# Fitting a minibinder to a bacterial plasmid stabilization protein

This site on a bacterial plasmid stabilization system protein posed a problem of mixed chemistry. Leucines, alanines and aromatic rings lay among arginines and other polar residues, so a partner had to cover nonpolar surface while accommodating the charges around it. All structures and binding effects described here were inferred by computation, not observed.

Target sequence: MELKWTRKALADLARLHEFPAPVSRQAAARAVQALAKAPTILLSNPRIGEQLFQFAPREVRRILVAQYEVRYEIRDSVIYVLRLWHTREDRA

Starting minibinder: NSSKSSKSEEEKLLENYEKEIPDPEGVKIIFSLNMMYLEGVEKGDIKRLKKGLAEYKRILKERKFEPELRKMLENLIKKVEKVIKELEAAQ

Predicted complex (target, then binder):
Amino acid sequence: MELKWTRKALADLARLHEFPAPVSRQAAARAVQALAKAPTILLSNPRIGEQLFQFAPREVRRILVAQYEVRYEIRDSVIYVLRLWHTREDRA
Amino acid sequence: NSSKSSKSEEEKLLENYEKEIPDPEGVKIIFSLNMMYLEGVEKGDIKRLKKGLAEYKRILKERKFEPELRKMLENLIKKVEKVIKELEAAQ
Repeated sequence: MELKWTRKALADLARLHEFPAPVSRQAAARAVQALAKAPTILLSNPRIGEQLFQFAPREVRRILVAQYEVRYEIRDSVIYVLRLWHTREDRA
Repeated sequence: NSSKSSKSEEEKLLENYEKEIPDPEGVKIIFSLNMMYLEGVEKGDIKRLKKGLAEYKRILKERKFEPELRKMLENLIKKVEKVIKELEAAQ
């Protein structure tokens, strides 16, 4: 099983360092580093996330990590990190 | 030719993802550079941030990135220059 980041997920990660306006730059950096590492847990347990059946037959799932949501797809023994959001963001 | 007017934001995302993995090695590189930046910011380590800045500029010159990835690296360079300046001013 391999983990890959899409361009959109990478852009989300960069955006989330600036959102919300952080109390400290160091605290924001810690939070985003933790978020960036969190999808690696999927390598040993790919289906721990809740399946989003609106994308069927594609296997799209989500996990919640602290105040963030990670959306990913399992395809051909690859886990694709699709999107990252802060839970205060309105995302369908 | 796809019609995007009737598609949900999630469907548009999945379409974009499929179209935007033309340079997976470039994505890995930009990801690694962002992690290097975040580690330096977390530690407030000006020396590490300066070393990273030199590396980001070198990679920007040596590797051709598609426009969106190139913009991400250019933005990272601007961010780290600002952070270094602020940290030096605080010394």

The 91-residue binder laid helix 2 against the target's Leu10, Leu13, His17 and Val32. Helix 1 reached the target's Phe55 and Arg58, and helix 4 met its Arg7 and Arg25. At each step, changes were made to the parent sequence, the best design so far, and judged against it.

## 1. Positions 68 and 86

Glu68→Arg and Glu86→Met, both in helix 4, were expected to reduce affinity sharply. The glutamates had formed salt bridges with target Arg7 and Arg25, respectively. Charge reversal and neutralization would remove that pairing, but the variant could not be placed reliably, so its contacts remained unknown.

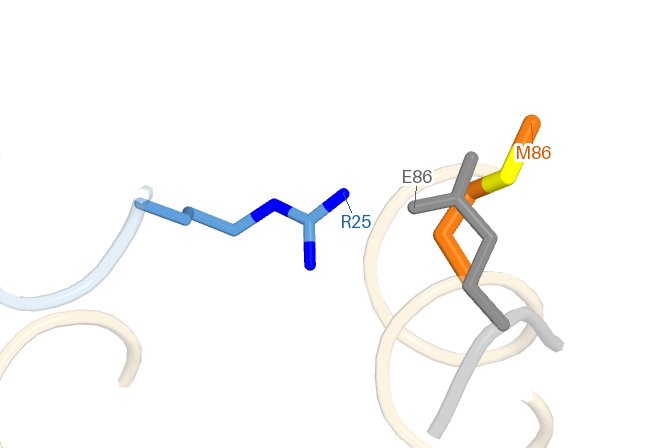
Glu86→Met near target Arg25, overlaid on the earlier pose, with the old side chain gray, the new one orange and the target blue. Here and below, any dashes link polar atoms that lie close in one sampled model; the text goes by what most predictions agree on, which may be fewer bonds.

## 2. Positions 20 and 83

With Glu20→Thr in a loop and Val83→Tyr in helix 4, the modelled interaction got weaker. Thr20 gave up a salt bridge to target Arg7 and lay against target Tyr80, while Tyr83 only grazed target Arg25, which valine had contacted. The binder shifted, and its Ile30 and Phe31 left target Leu10.

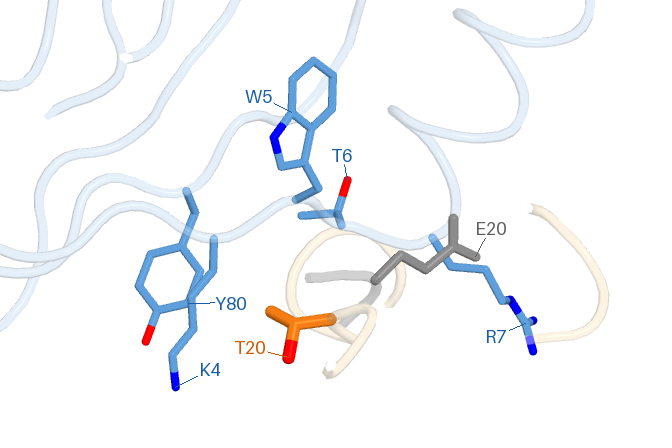
Glu20→Thr with target Arg7, Tyr80 and nearby residues.

## 3. Positions 68 and 72

Glu68→Gly and Met72→Phe in helix 4 made a poorer predicted binder. Glycine, having no side chain, abandoned target Arg7. Phe72 met target Leu13 and Ala14, whereas methionine had covered Leu10 and Ala11. The rigid ring may have helped displace the binder, whose Ile30 and Phe31 again lost target Leu10.

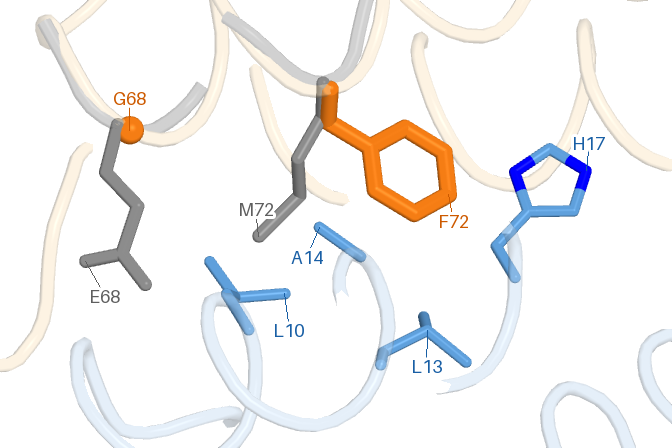
Met72→Phe and Glu68→Gly with target Leu10, Leu13, Ala14 and His17.

## 4. Positions 14 and 66

Leu14→Ile in helix 1 and Glu66→Asp in a loop were expected to enhance affinity greatly. Ile14 traded target Phe55, Arg58, Val60 and Leu82 for Arg83. The shorter Asp66 kept the salt bridge to target Arg7, and the backbone of binder Pro22 gained a hydrogen bond to that arginine. A better fit around it was plausible, though neither change was tested alone. The variant became the parent sequence.

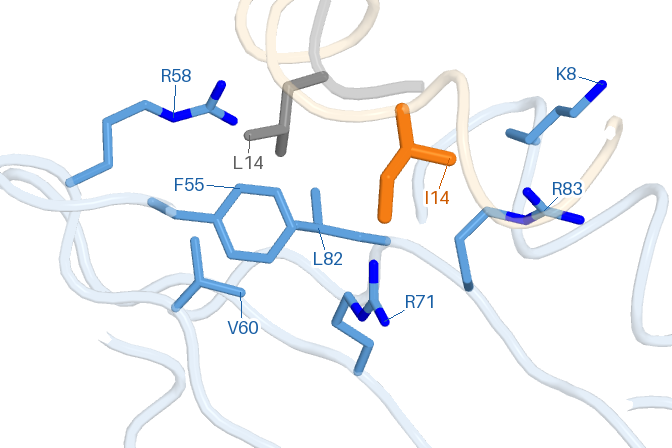
Leu14→Ile among target residues including Phe55, Arg58, Val60, Leu82 and Arg83.

## 5. Positions 18, 31 and 38

Glu18→Asp in helix 1, with Phe31→Val and Leu38→Ala in helix 2, was expected to hurt binding. Asp18 gained a salt bridge to target Arg75, but Val31 no longer reached target Leu10 or Ala36, and Ala38 lost target His17. The smaller side chains probably left the nonpolar surface underfilled.

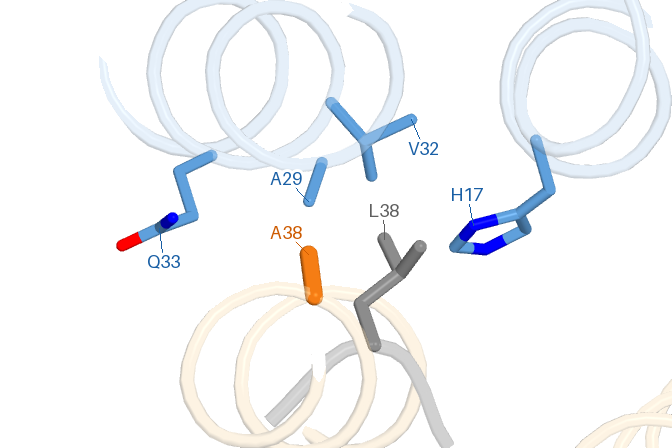
Leu38→Ala with target His17, Ala29, Val32 and Gln33.

## 6. Positions 14, 34 and 39

Ile14→Leu in helix 1, with Asn34→Ile and Glu39→Lys in helix 2, gave a better predicted binder. Asn34 had only brushed the target, whereas isoleucine settled against its Leu10, Leu13 and Ala14, a sensible match of hydrocarbon to hydrocarbon. Lys39 made fuller contact with target Gln33. As the binder shifted, the restored Leu14 left target Arg83 for Arg58, forming a backbone hydrogen bond, and binder Glu18 paired with that same arginine. All three changes were carried forward, their separate contributions unresolved.

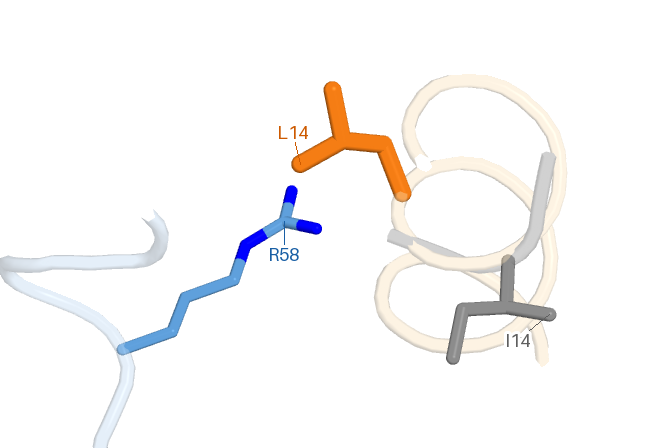
Ile14→Leu beside target Arg58.

## 7. Positions 18 and 38

After Glu18→Gln in helix 1 and Leu38→Phe in helix 2, the modelled interaction became much weaker. Neutral glutamine could not maintain the salt bridge to target Arg58. Phe38 kept leucine's partners, but binder Ile34 lost target Leu10, and binder Leu69 and Met72 lost target Arg7. The bulkier ring may have disturbed neighboring packing.

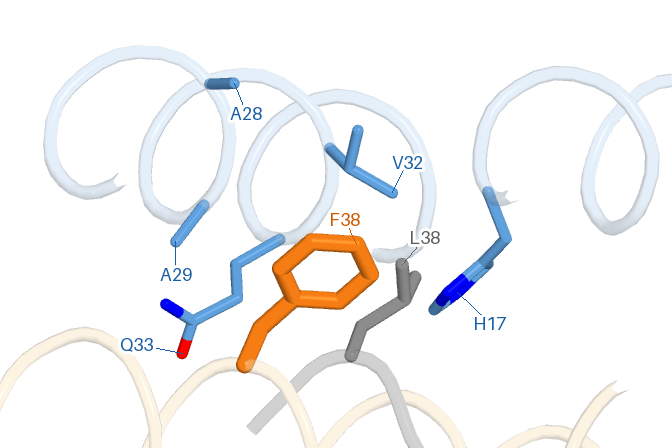
Leu38→Phe with target His17, Ala28, Ala29, Val32 and Gln33.

## 8. Positions 9, 14 and 35

Glu9→Leu and Leu14→Met in helix 1, with Met35→Ile in helix 2, produced a far poorer predicted binder. Leu9 found target Phe55, and Met14 moved from target Arg58 to Thr6, Lys8, Leu82 and Arg83. Branched Ile35 largely lost methionine's hold on target Gln33 and Ala36. The binder slid, pulling its Ile34 off target Leu10 and Ala14, a loss the new contacts apparently did not offset.

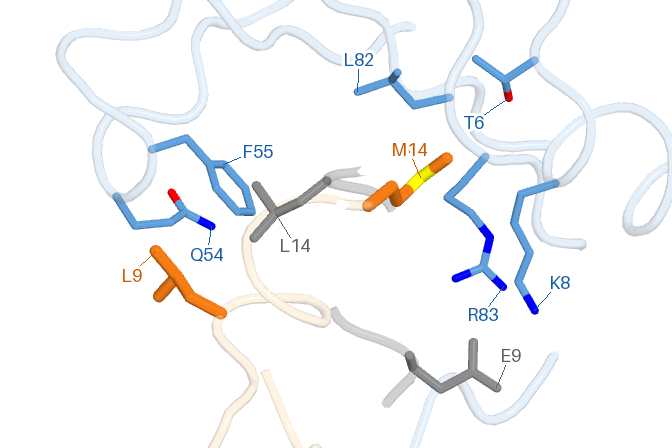
Leu14→Met and Glu9→Leu with target Thr6, Lys8, Gln54, Phe55, Leu82 and Arg83.

## 9. Positions 42 and 68

Glu42→Met in helix 2 and Glu68→Tyr in helix 4 were expected to hurt binding badly. Both new side chains still lay against the target, but neither carried a charge. Position 42 lost its salt bridge to target Arg30 and hydrogen bond to Gln33, gaining a backbone bond to Gln26. Position 68 lost its salt bridge to target Arg7. Nonpolar contact seemed an inadequate substitute for these pairings taken together.

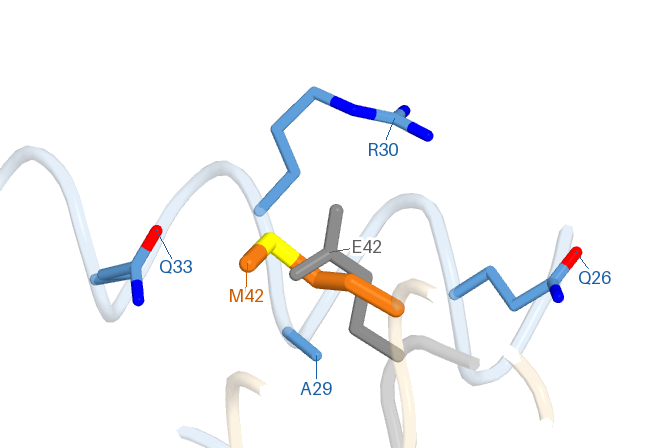
Glu42→Met with target Gln26, Ala29, Arg30 and Gln33.

## 10. Positions 10 and 38

For Glu10→Lys in helix 1 and Leu38→Asn in helix 2, the expected reduction in affinity was large. Lys10 let go of target Phe55. Asn38 hydrogen-bonded to target Gln33 and the Ala29 backbone but left His17 and Val32, and binder Ile34 lost target Leu10 and Ala14. Burying an amide costs hydration, which the new bonds may not have repaid.

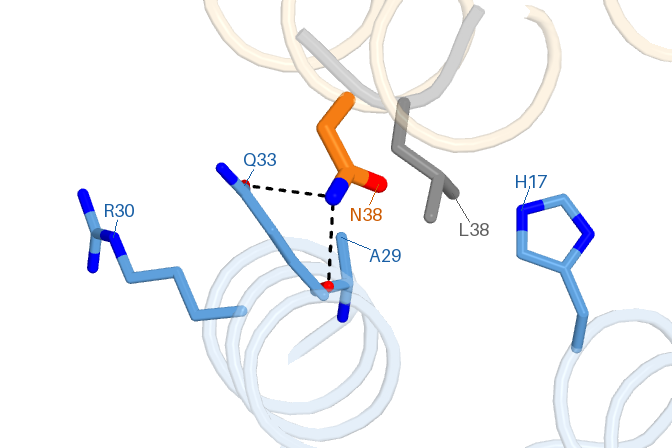
Leu38→Asn with target His17, Ala29, Arg30 and Gln33.

## 11. Positions 10, 13 and 79

Glu10→Asp and Leu13→Ile in helix 1, with Lys79→Leu in helix 4, weakened the modelled interaction greatly. Asp10 retained target Phe55, and position 13 lost only a marginal contact with target Leu82. The clearest difference was at position 79, where leucine still touched the target's Glu18 but could not supply lysine's salt bridge.

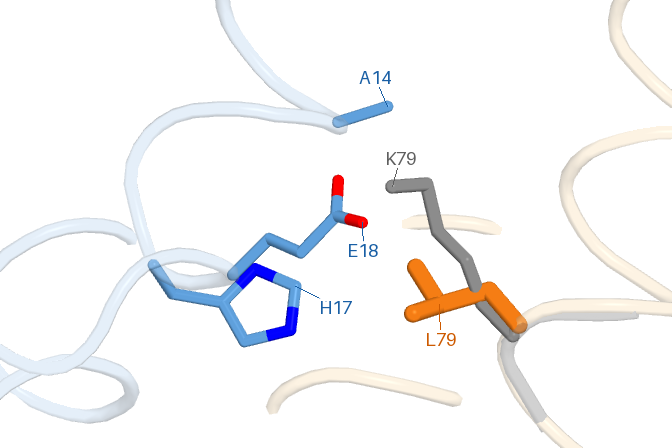
Lys79→Leu with target Ala14, His17 and Glu18.

## 12. Positions 4 and 21

The loop changes Lys4→Tyr and Ile21→Gln left predicted affinity about the same. Tyr4 lost a faint contact with target Ala92. Gln21 only skimmed target Tyr80, whereas isoleucine had rested against target Lys4 and Tyr80. These contacts appeared to contribute little, and the parent sequence was retained.

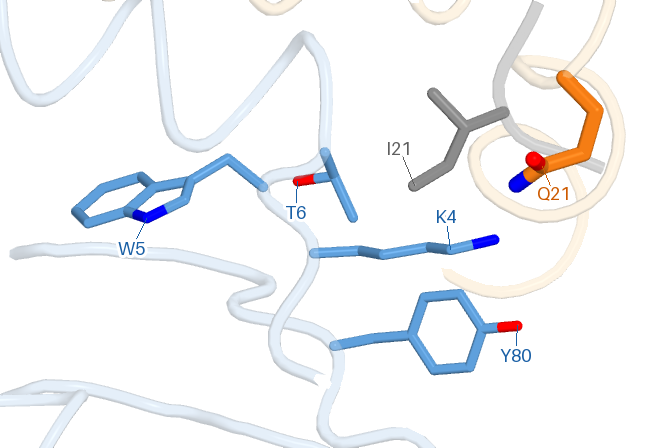
Ile21→Gln with target Lys4, Trp5, Thr6 and Tyr80.

## 13. Positions 39, 41 and 64

Lys39→Glu and Val41→Leu in helix 2, with Lys64→Asp in a loop, made little difference to the modelled interaction. Glu39 loosened contact with target Gln33, Leu41 kept target Ala29 while trading Arg25 for His17, and position 64 stayed clear of the target. The tolerated reversal at position 39 hinted that lysine had not driven the predicted gain in step 6. The changes were not kept.

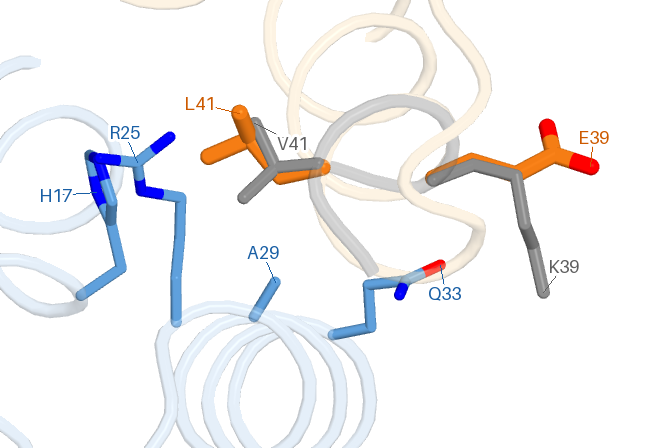
Val41→Leu and Lys39→Glu with target His17, Arg25, Ala29 and Gln33.

## 14. Positions 68, 79 and 86

Glu68→Leu, Lys79→Val and Glu86→Leu made a much poorer predicted binder. These changes stripped helix 4 of its salt bridges to target Arg7, Glu18 and Arg25. Leu68 moved onto target Leu10 and Ala11, while the other two disengaged. Binder Ile30 and Phe31 slipped off target Leu10, suggesting that the charges had collectively helped position the nonpolar face.

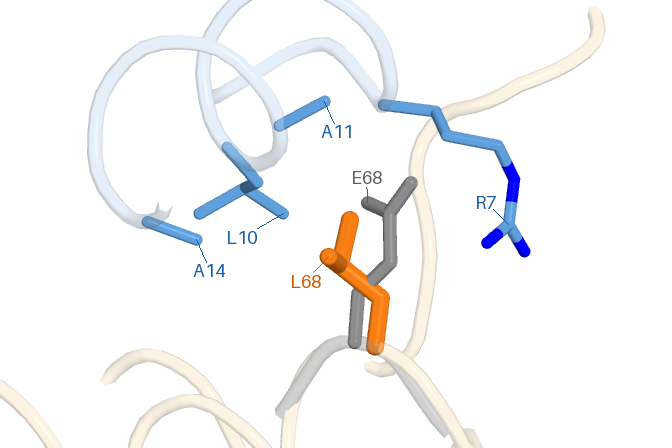
Glu68→Leu with target Arg7, Leu10, Ala11 and Ala14.

## 15. Positions 14, 17 and 86

Leu14→Thr and Tyr17→His in helix 1, with Glu86→Asp in helix 4, were expected to reduce affinity. Thr14 lost target Arg58, His17 exchanged target Glu73 for Lys8, and Asp86 lost target Arg25. Aspartate may have been too short, but the binder adopted a different orientation, which obscured individual effects.

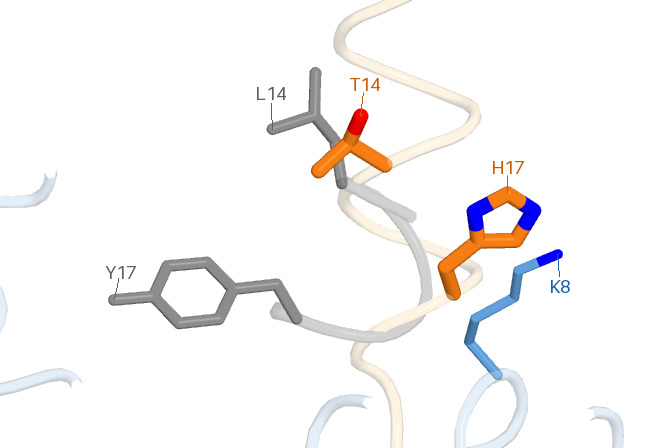
Tyr17→His and Leu14→Thr near target Lys8.

## 16. Positions 13, 30 and 68

With Leu13→Trp in helix 1, Ile30→Met in helix 2 and Glu68→Tyr in helix 4, predicted binding was essentially unchanged. Tryptophan spread over target Thr6, Lys8 and Leu82, where leucine had made little contact, and Met30 retained target Leu10. Tyr68 touched target Arg7 without a salt bridge. Either that bridge was dispensable, pointing toward position 42 in step 9, or the other changes compensated. The parent sequence stayed.

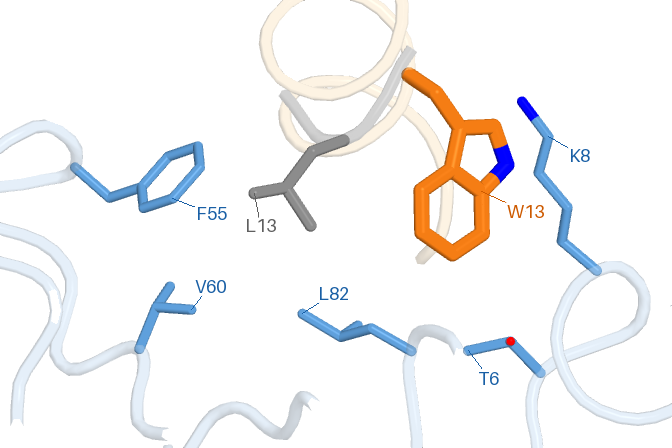
Leu13→Trp with target Thr6, Lys8, Phe55, Val60 and Leu82.

## What the target favored

The best design came from step 6 and differed from the start by Asn34→Ile, Glu39→Lys and Glu66→Asp. It was a far better predicted binder, with a confidently modelled interface.

Final sequence: NSSKSSKSEEEKLLENYEKEIPDPEGVKIIFSLIMMYLKGVEKGDIKRLKKGLAEYKRILKERKFDPELRKMLENLIKKVEKVIKELEAAQ

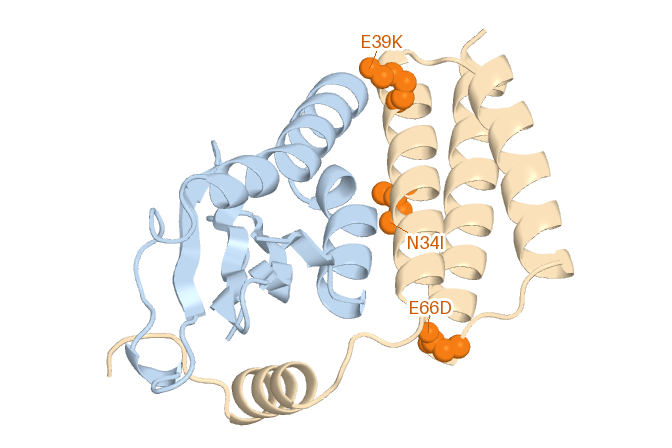
The final complex, with the target pale blue, the binder pale orange and side chains differing from the start as orange spheres.

The predictions favored a nonpolar face on helix 2, with binder Ile30, Phe31 and Ile34 over target Leu10, Met35 against target Ala36, and Leu38 between target His17 and Val32. Smaller, larger and polar replacements at position 38 all appeared in poorer predicted binders, although always alongside other changes.

Around that face they favored complementary charges: binder Asp66 at target Arg7, Glu42 at Arg30, Glu86 at Arg25, Glu18 at Arg58, and binder Lys79 at the target's Glu18. Binder Glu68 also paired with target Arg7 but was replaceable in one combination, and binder positions 4, 21, 39, 41 and 64 appeared tolerant. The predictions argued against shrinking the central hydrophobic residues, trading several salt bridges for nonpolar contact, or adding contacts that drew helix 2 off target Leu10.